# Mutating a minibinder against an antibiotic biosynthesis monooxygenase

The target was the antibiotic biosynthesis monooxygenase of Terrabacteria group bacterium ANGP1.

Target sequence: MIRTILRMTVHPGGEAEFERRFADLDVLGAAARVAGLRSGELLRPHGGGPYVVTATWDTPEAYQAWRDSAARKEVGAGLDPFVALSPDPEIYDVCHVHPLRR

Starting binder: NEEEELRELARRHAEFLRIYREDVQEHRNLEDRDLRREIFERIRRALEYYIEKIDEIIERLRRRGGRFERFRRIYRILRRILEILLRIVSR

This is the structural model for those sequences.
Amino acid sequence: MIRTILRMTVHPGGEAEFERRFADLDVLGAAARVAGLRSGELLRPHGGGPYVVTATWDTPEAYQAWRDSAARKEVGAGLDPFVALSPDPEIYDVCHVHPLRR
Amino acid sequence: NEEEELRELARRHAEFLRIYREDVQEHRNLEDRDLRREIFERIRRALEYYIEKIDEIIERLRRRGGRFERFRRIYRILRRILEILLRIVSR
Repeated sequence: MIRTILRMTVHPGGEAEFERRFADLDVLGAAARVAGLRSGELLRPHGGGPYVVTATWDTPEAYQAWRDSAARKEVGAGLDPFVALSPDPEIYDVCHVHPLRR
Repeated sequence: NEEEELRELARRHAEFLRIYREDVQEHRNLEDRDLRREIFERIRRALEYYIEKIDEIIERLRRRGGRFERFRRIYRILRRILEILLRIVSR
């Protein structure tokens, strides 16, 4: 299982539109349908800085299938106006998980 | 206060402009012309949106009167630089 972390610098003043567009395009839902996404979140910074999209995937191949998909290209085009070109995502092996109570 | 908020906003926009300028410079001489065109098309869409938002800010500051004229000038300079970048990526 791997985790990806993508940092996105959102245009000043476009934050609310970006959040709505991310939800309307169902970005994480599209990833789940294409490629075996296990979980994902869009994170808003508390004190400034970039937004973060973080997700877990069954395998590196599942993530790569998402990266190469037409669905990813389509949702990316819908977000492009709000976001500076981001660096490549960071990729980690998940080596420990603490299960939550309940 | 409002003046401090406007300074911070202008600083954030100048930082955003620097990111786009660096991105254009990084990919300007990319040997793969199809990849370069694809990258520049994405940058172009973002710059067009950015110019639109800068124009909204300039108009808002105009309506608020002459005490904001210094900030209007800052945003007009940012707009000119964005237009230059837009021309580069649109070739």

All structures were modelled, and all binding effects were predicted from those models rather than measured.

## Round 1: Asp23Leu

Asp23, in the binder's first helix, lay against target Leu85. With leucine there, predicted engagement was reduced relative to the starting design, which remained the reference, the best design so far. The mutant could not be placed confidently on the target. Despite its nonpolar neighbour, this position may need a polar side chain.

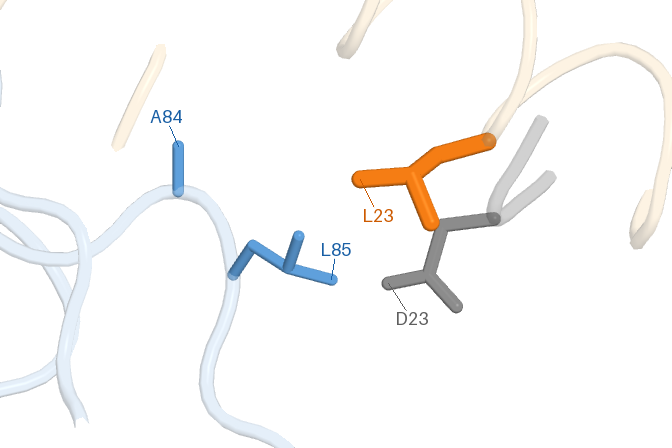
Asp23Leu beside target Ala84 and Leu85, with the old side chain gray, the new one orange and target residues blue. Throughout, dashed lines are the polar contacts of just the one model drawn; only those that persist from model to model count as bonds in the text.

## Round 2: Tyr49Asp

Tyr49, in the binder's second helix, touched target His11, Pro81 and Phe82 and hydrogen-bonded to Glu17. When introduced, Tyr49Asp impaired predicted binding and was discarded. No reliable pose emerged. Aspartate was probably too short to replace the ring, and it may have repelled target Glu17.

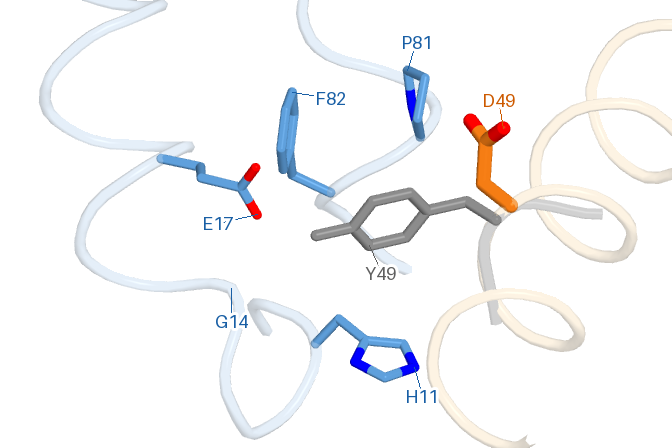
Tyr49Asp overlaid on the reference pose, with target His11, Gly14, Glu17, Pro81 and Phe82.

## Round 3: Arg45Glu

Arg45, in the binder's second helix, formed a salt bridge with target Asp80. Reversing its charge was predicted to be detrimental to binding, so arginine stayed. The mutant's placement was uncertain, but repulsion between the new carboxylate and target Asp80 was a plausible cause.

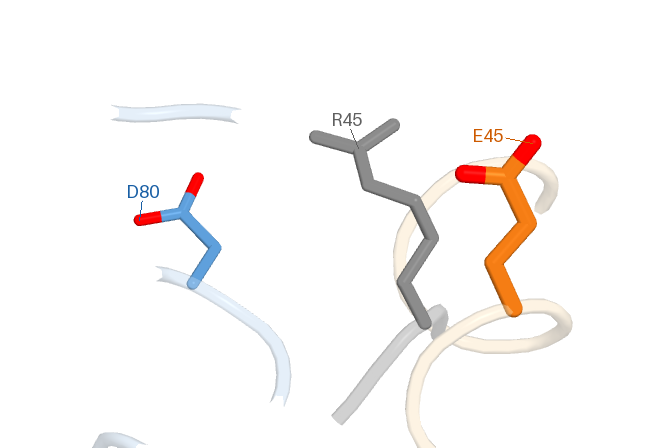
Arg45Glu beside target Asp80.

## Round 4: Arg12His

Arg12, in the binder's first helix, rested on target Pro12 and formed a salt bridge with Glu15. Placed in the reference, Arg12His shifted computed binding unfavorably and was dropped. The model gave no trustworthy contacts. Shorter and mostly uncharged, histidine probably could not maintain the ion pair.

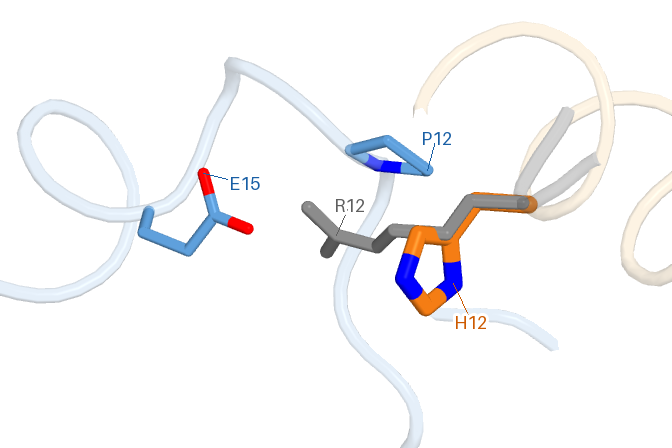
Arg12His overlaid on the reference pose, with target Pro12 and Glu15.

## Round 5: Ile39Leu

Ile39, in the binder's second helix, only grazed target Leu85. The predicted outcome of Ile39Leu was an improvement, and the mutant became the reference. Leu39 now packed against that target leucine. Moving the branch point outward apparently brought the same nonpolar volume within better reach, and leucine's preference for helices may also have helped.

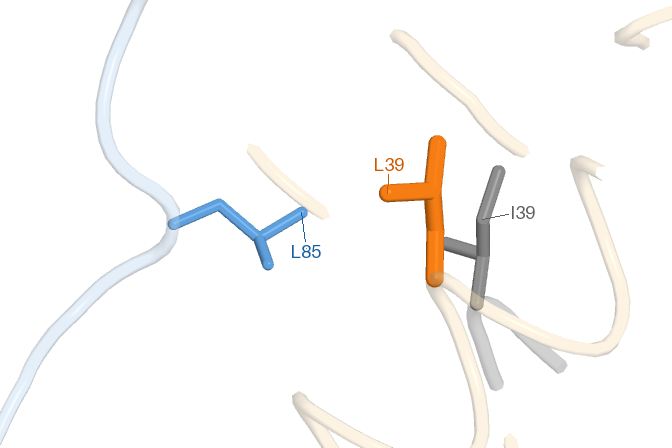
Ile39Leu next to target Leu85.

## Round 6: Ile43Val

Binder Ile43, a turn farther along, also contacted target Leu85. The computed effect of Ile43Val was unfavorable for binding, and isoleucine was retained. Valine still touched Leu85, so the contacts alone did not explain the loss. The smaller side chain may have fitted less snugly.

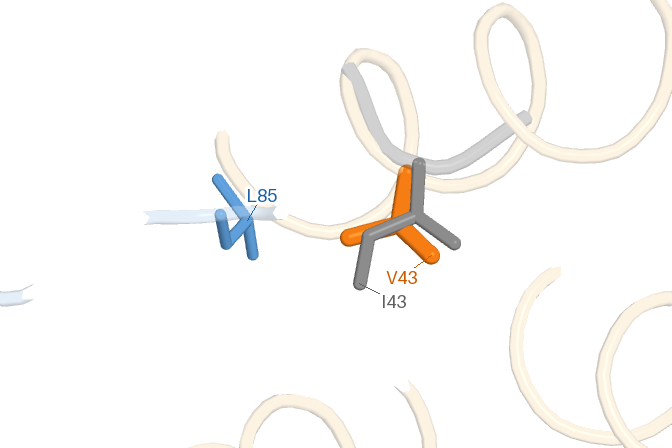
Ile43Val next to target Leu85.

## Round 7: Ala46Gln

Ala46, in the binder's second helix, sat against target Pro81. With Ala46Gln, predicted engagement was greatly reduced, and the reference stood. No dependable arrangement of the complex was found. Glutamine was probably too large for a spot where the helix ran close to the target.

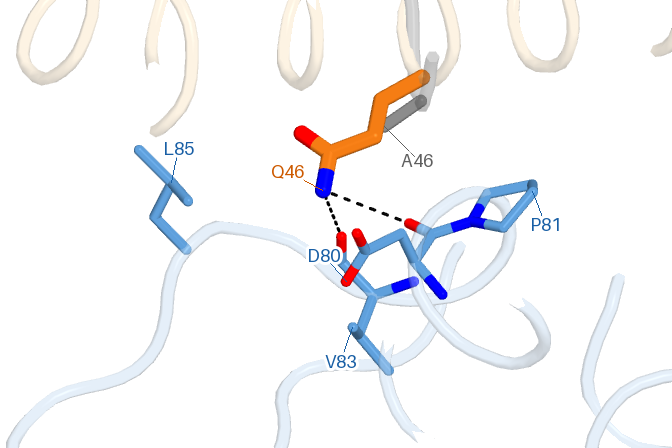
Ala46Gln among target Asp80, Pro81, Val83 and Leu85.

## Round 8: Ala46Ser

The same binder alanine, against target Pro81, was next changed to serine. Once introduced, Ala46Ser improved predicted binding and was carried forward with Leu39. Ser46 hydrogen-bonded to the backbone of target Val83. Elsewhere, binder Arg45 gained packing against target Asp80, while binder Tyr20 lost its hydrogen bond to the Val83 backbone and its packing against target Ala84. Serine seemed small enough to fit and able to take over as the backbone's polar partner.

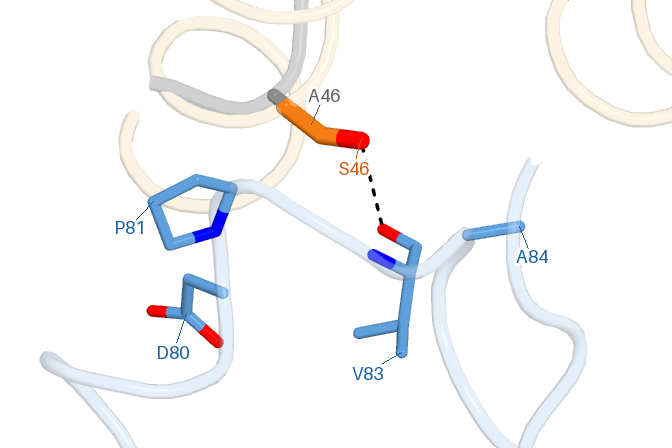
Ala46Ser among target Asp80, Pro81, Val83 and Ala84.

## Round 9: Tyr20Leu

Tyr20, in the binder's first helix, now merely brushed target Val83 and Ala84. Tyr20Leu was predicted to be beneficial for binding and joined the reference. Leu20 settled against Ala84. With the tyrosine no longer hydrogen-bonded, a compact aliphatic group probably suited this small nonpolar surface better.

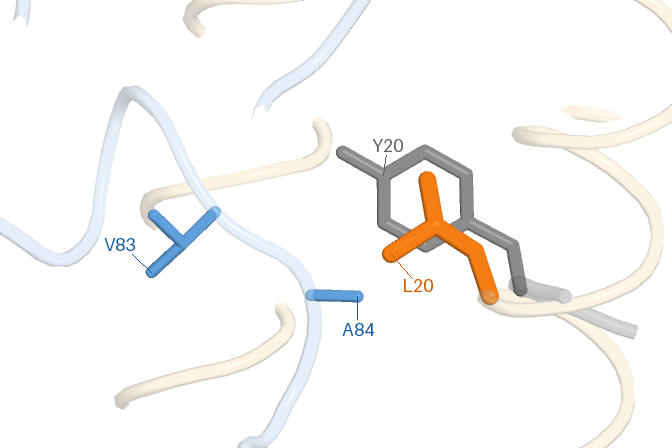
Tyr20Leu beside target Val83 and Ala84.

## Round 10: Tyr50Arg

Tyr50, in the binder's second helix, leaned on target His11. Placed in the reference, Tyr50Arg shifted modelled binding unfavorably and was not kept. Arginine preserved that contact and hydrogen-bonded to target His11 and the Pro12 backbone. Binder Ser46 also gained hydrogen bonds to His11, while binder Lys53 lost its packing there. The added bonds may not have repaid the cost of losing an aromatic ring and drawing a charge out of water.

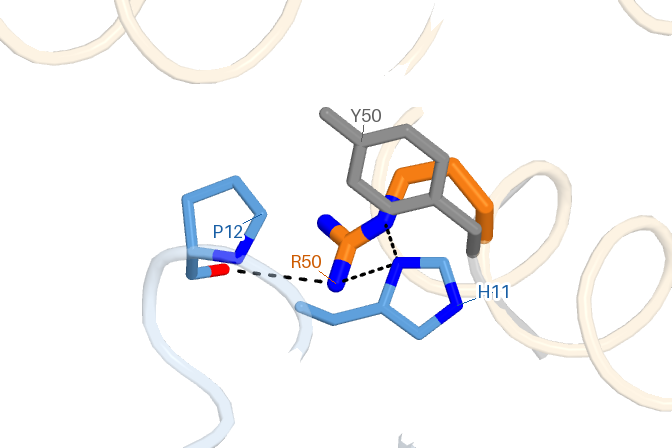
Tyr50Arg beside target His11 and Pro12.

## Round 11: Arg45Ser

Binder Arg45 both packed against target Asp80 and paired with its charge. The predicted outcome of Arg45Ser was essentially no change, and the reference was kept. Serine still touched Asp80, and binder Tyr50 gained contact with target Pro12. The salt bridge appeared dispensable, although the new contact may have offset its loss.

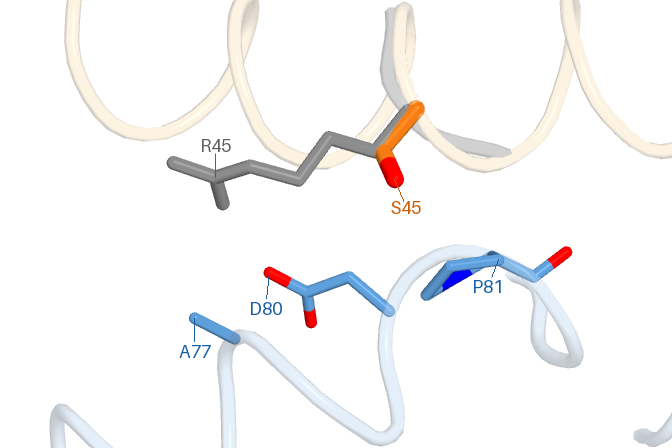
Arg45Ser near target Ala77, Asp80 and Pro81.

## Round 12: Arg42Leu

Arg42, in the binder's second helix, lay across target Asp80 and Leu85 and formed a salt bridge with the aspartate. The computed effect of Arg42Leu was strongly unfavorable for binding, and it was discarded. Its pose was unresolved. Leucine could mimic arginine's nonpolar stem, but presumably lacked the reach and charge needed here.

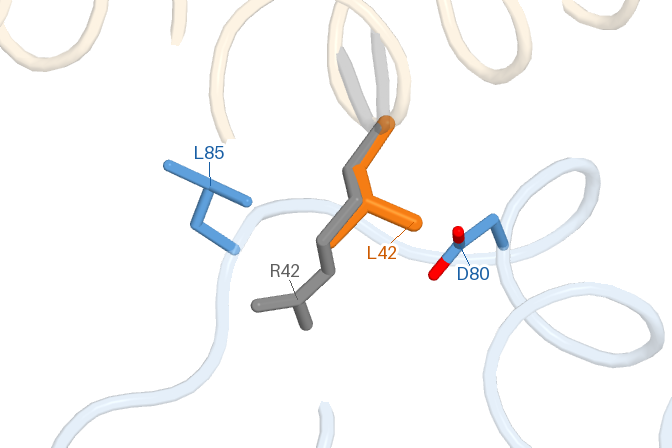
Arg42Leu overlaid on the reference pose, with target Asp80 and Leu85.

## Round 13: Lys53Glu

Lys53, in the binder's second helix, touched target His11 and formed a salt bridge with Glu17. With Lys53Glu, predicted engagement was comparable to the reference, which stayed in place. Glutamate kept the His11 contact but put a like charge near Glu17, and binder Phe16 gained contact with target Val83. Water may have screened these charges enough to make their sign unimportant.

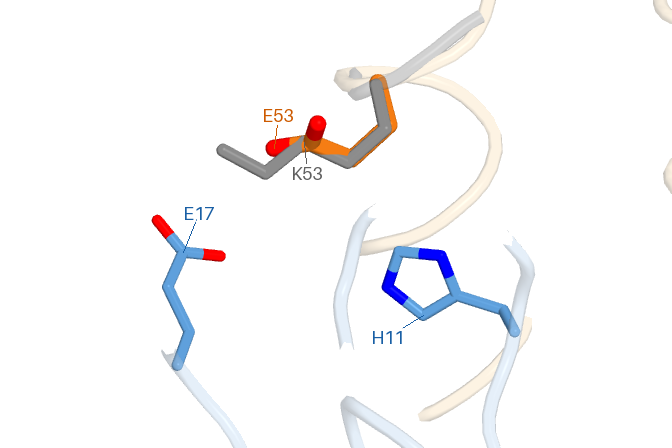
Lys53Glu beside target His11 and Glu17.

## Round 14: Arg45Phe

Binder Arg45, still paired with target Asp80, was changed to phenylalanine. When introduced, Arg45Phe impaired predicted binding and was set aside. The ring touched Asp80 without a salt bridge. Since serine had lost that bridge harmlessly, the likelier cost was a bulky nonpolar group shielding the carboxylate from water.

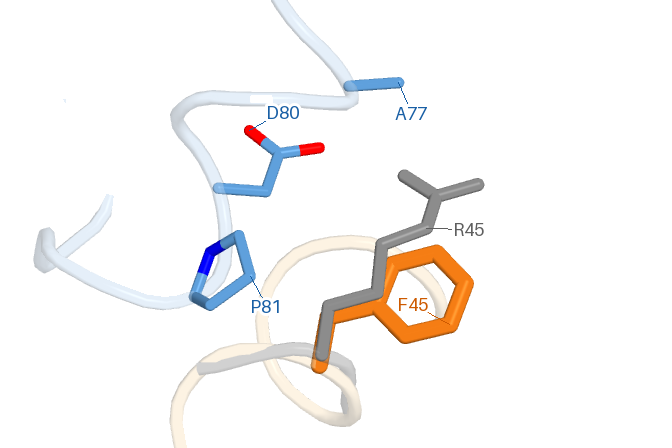
Arg45Phe near target Ala77, Asp80 and Pro81.

## Round 15: Arg42Phe

Phenylalanine next replaced binder Arg42, which spanned target Asp80 and Leu85. Arg42Phe was predicted to be highly detrimental to binding, and arginine remained. The model could not position this mutant with confidence. As with leucine, hydrophobic bulk seemed no substitute for a flexible side chain with a positive tip.

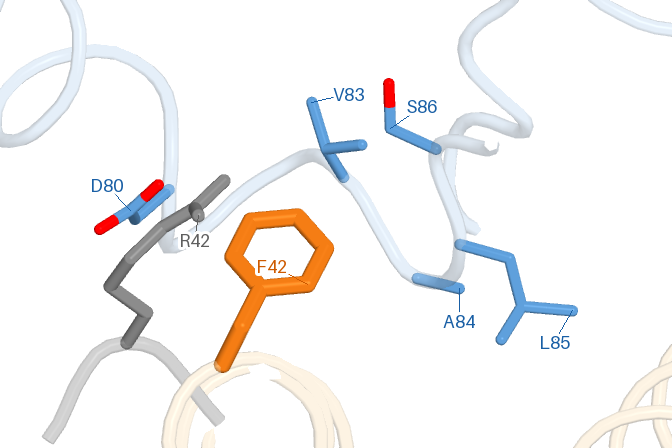
Arg42Phe among target Asp80, Val83, Ala84, Leu85 and Ser86.

## Round 16: Arg42Pro

Binder Arg42, with the same contacts to target Asp80 and Leu85, was changed to proline. Placed in the reference, Arg42Pro shifted predicted binding sharply for the worse and was rejected. Proline touched Asp80 but lost the salt bridge and the Leu85 contact. Binder Asp23 also lost a hydrogen bond to the Leu85 backbone, and binder Ile43 and Lys53 no longer packed against target Leu85 and His11, respectively. Proline probably distorted the helix as well as removing the charge.

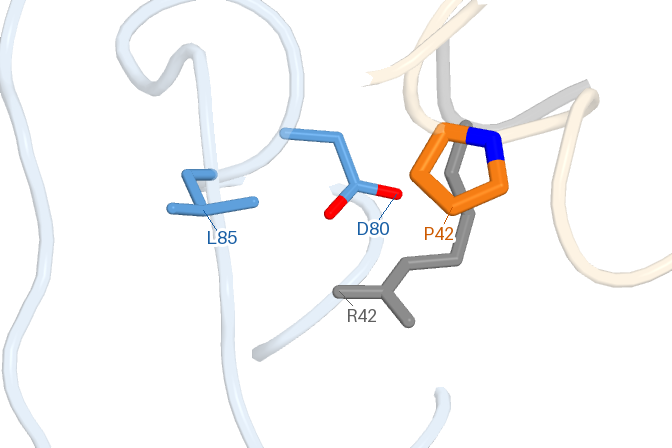
Arg42Pro beside target Asp80 and Leu85.

## The resulting design

The best design carried Tyr20Leu, Ile39Leu and Ala46Ser. Its predicted binding was far better than that of the starting binder, and its interface was modelled with confidence.

Final sequence: NEEEELRELARRHAEFLRILREDVQEHRNLEDRDLRRELFERIRRSLEYYIEKIDEIIERLRRRGGRFERFRRIYRILRRILEILLRIVSR

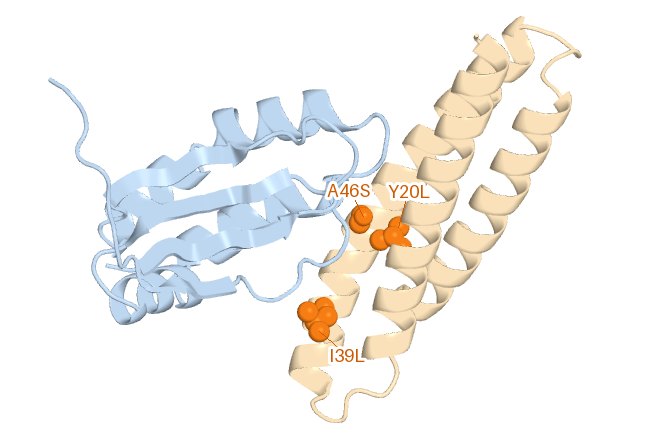
The final complex, with the target pale blue, the binder pale orange and the side chains that differ from the start as orange spheres.

## What this target wants from a binder

The predictions favored close aliphatic packing around the target's Ala84 and Leu85, supplied by binder Leu20, Leu39 and Ile43. They also favored small polar partners for that loop's backbone: in the final model, binder Ser46 hydrogen-bonded to target Val83, and binder Asp23 to target Leu85. Near target His11, the binder's aromatic Tyr49 and Tyr50 were preferred to the charged replacements tried. Binder His13 touched target Pro12, and binder Phe16 covered target Thr9 through Pro12 and Ala84, but neither was tested.

Salt bridges differed in predicted value. Arginine was strongly favored at binder position 42, facing target Asp80, and was preferred to histidine at position 12, facing target Glu15. The bridges from binder positions 45 and 53 could each be lost with little change.

The predictions argued most strongly against leucine, phenylalanine or proline at binder position 42 and a side chain as long as glutamine at 46. They also disfavored glutamate or phenylalanine at 45, leucine at 23 and the smaller valine at 43.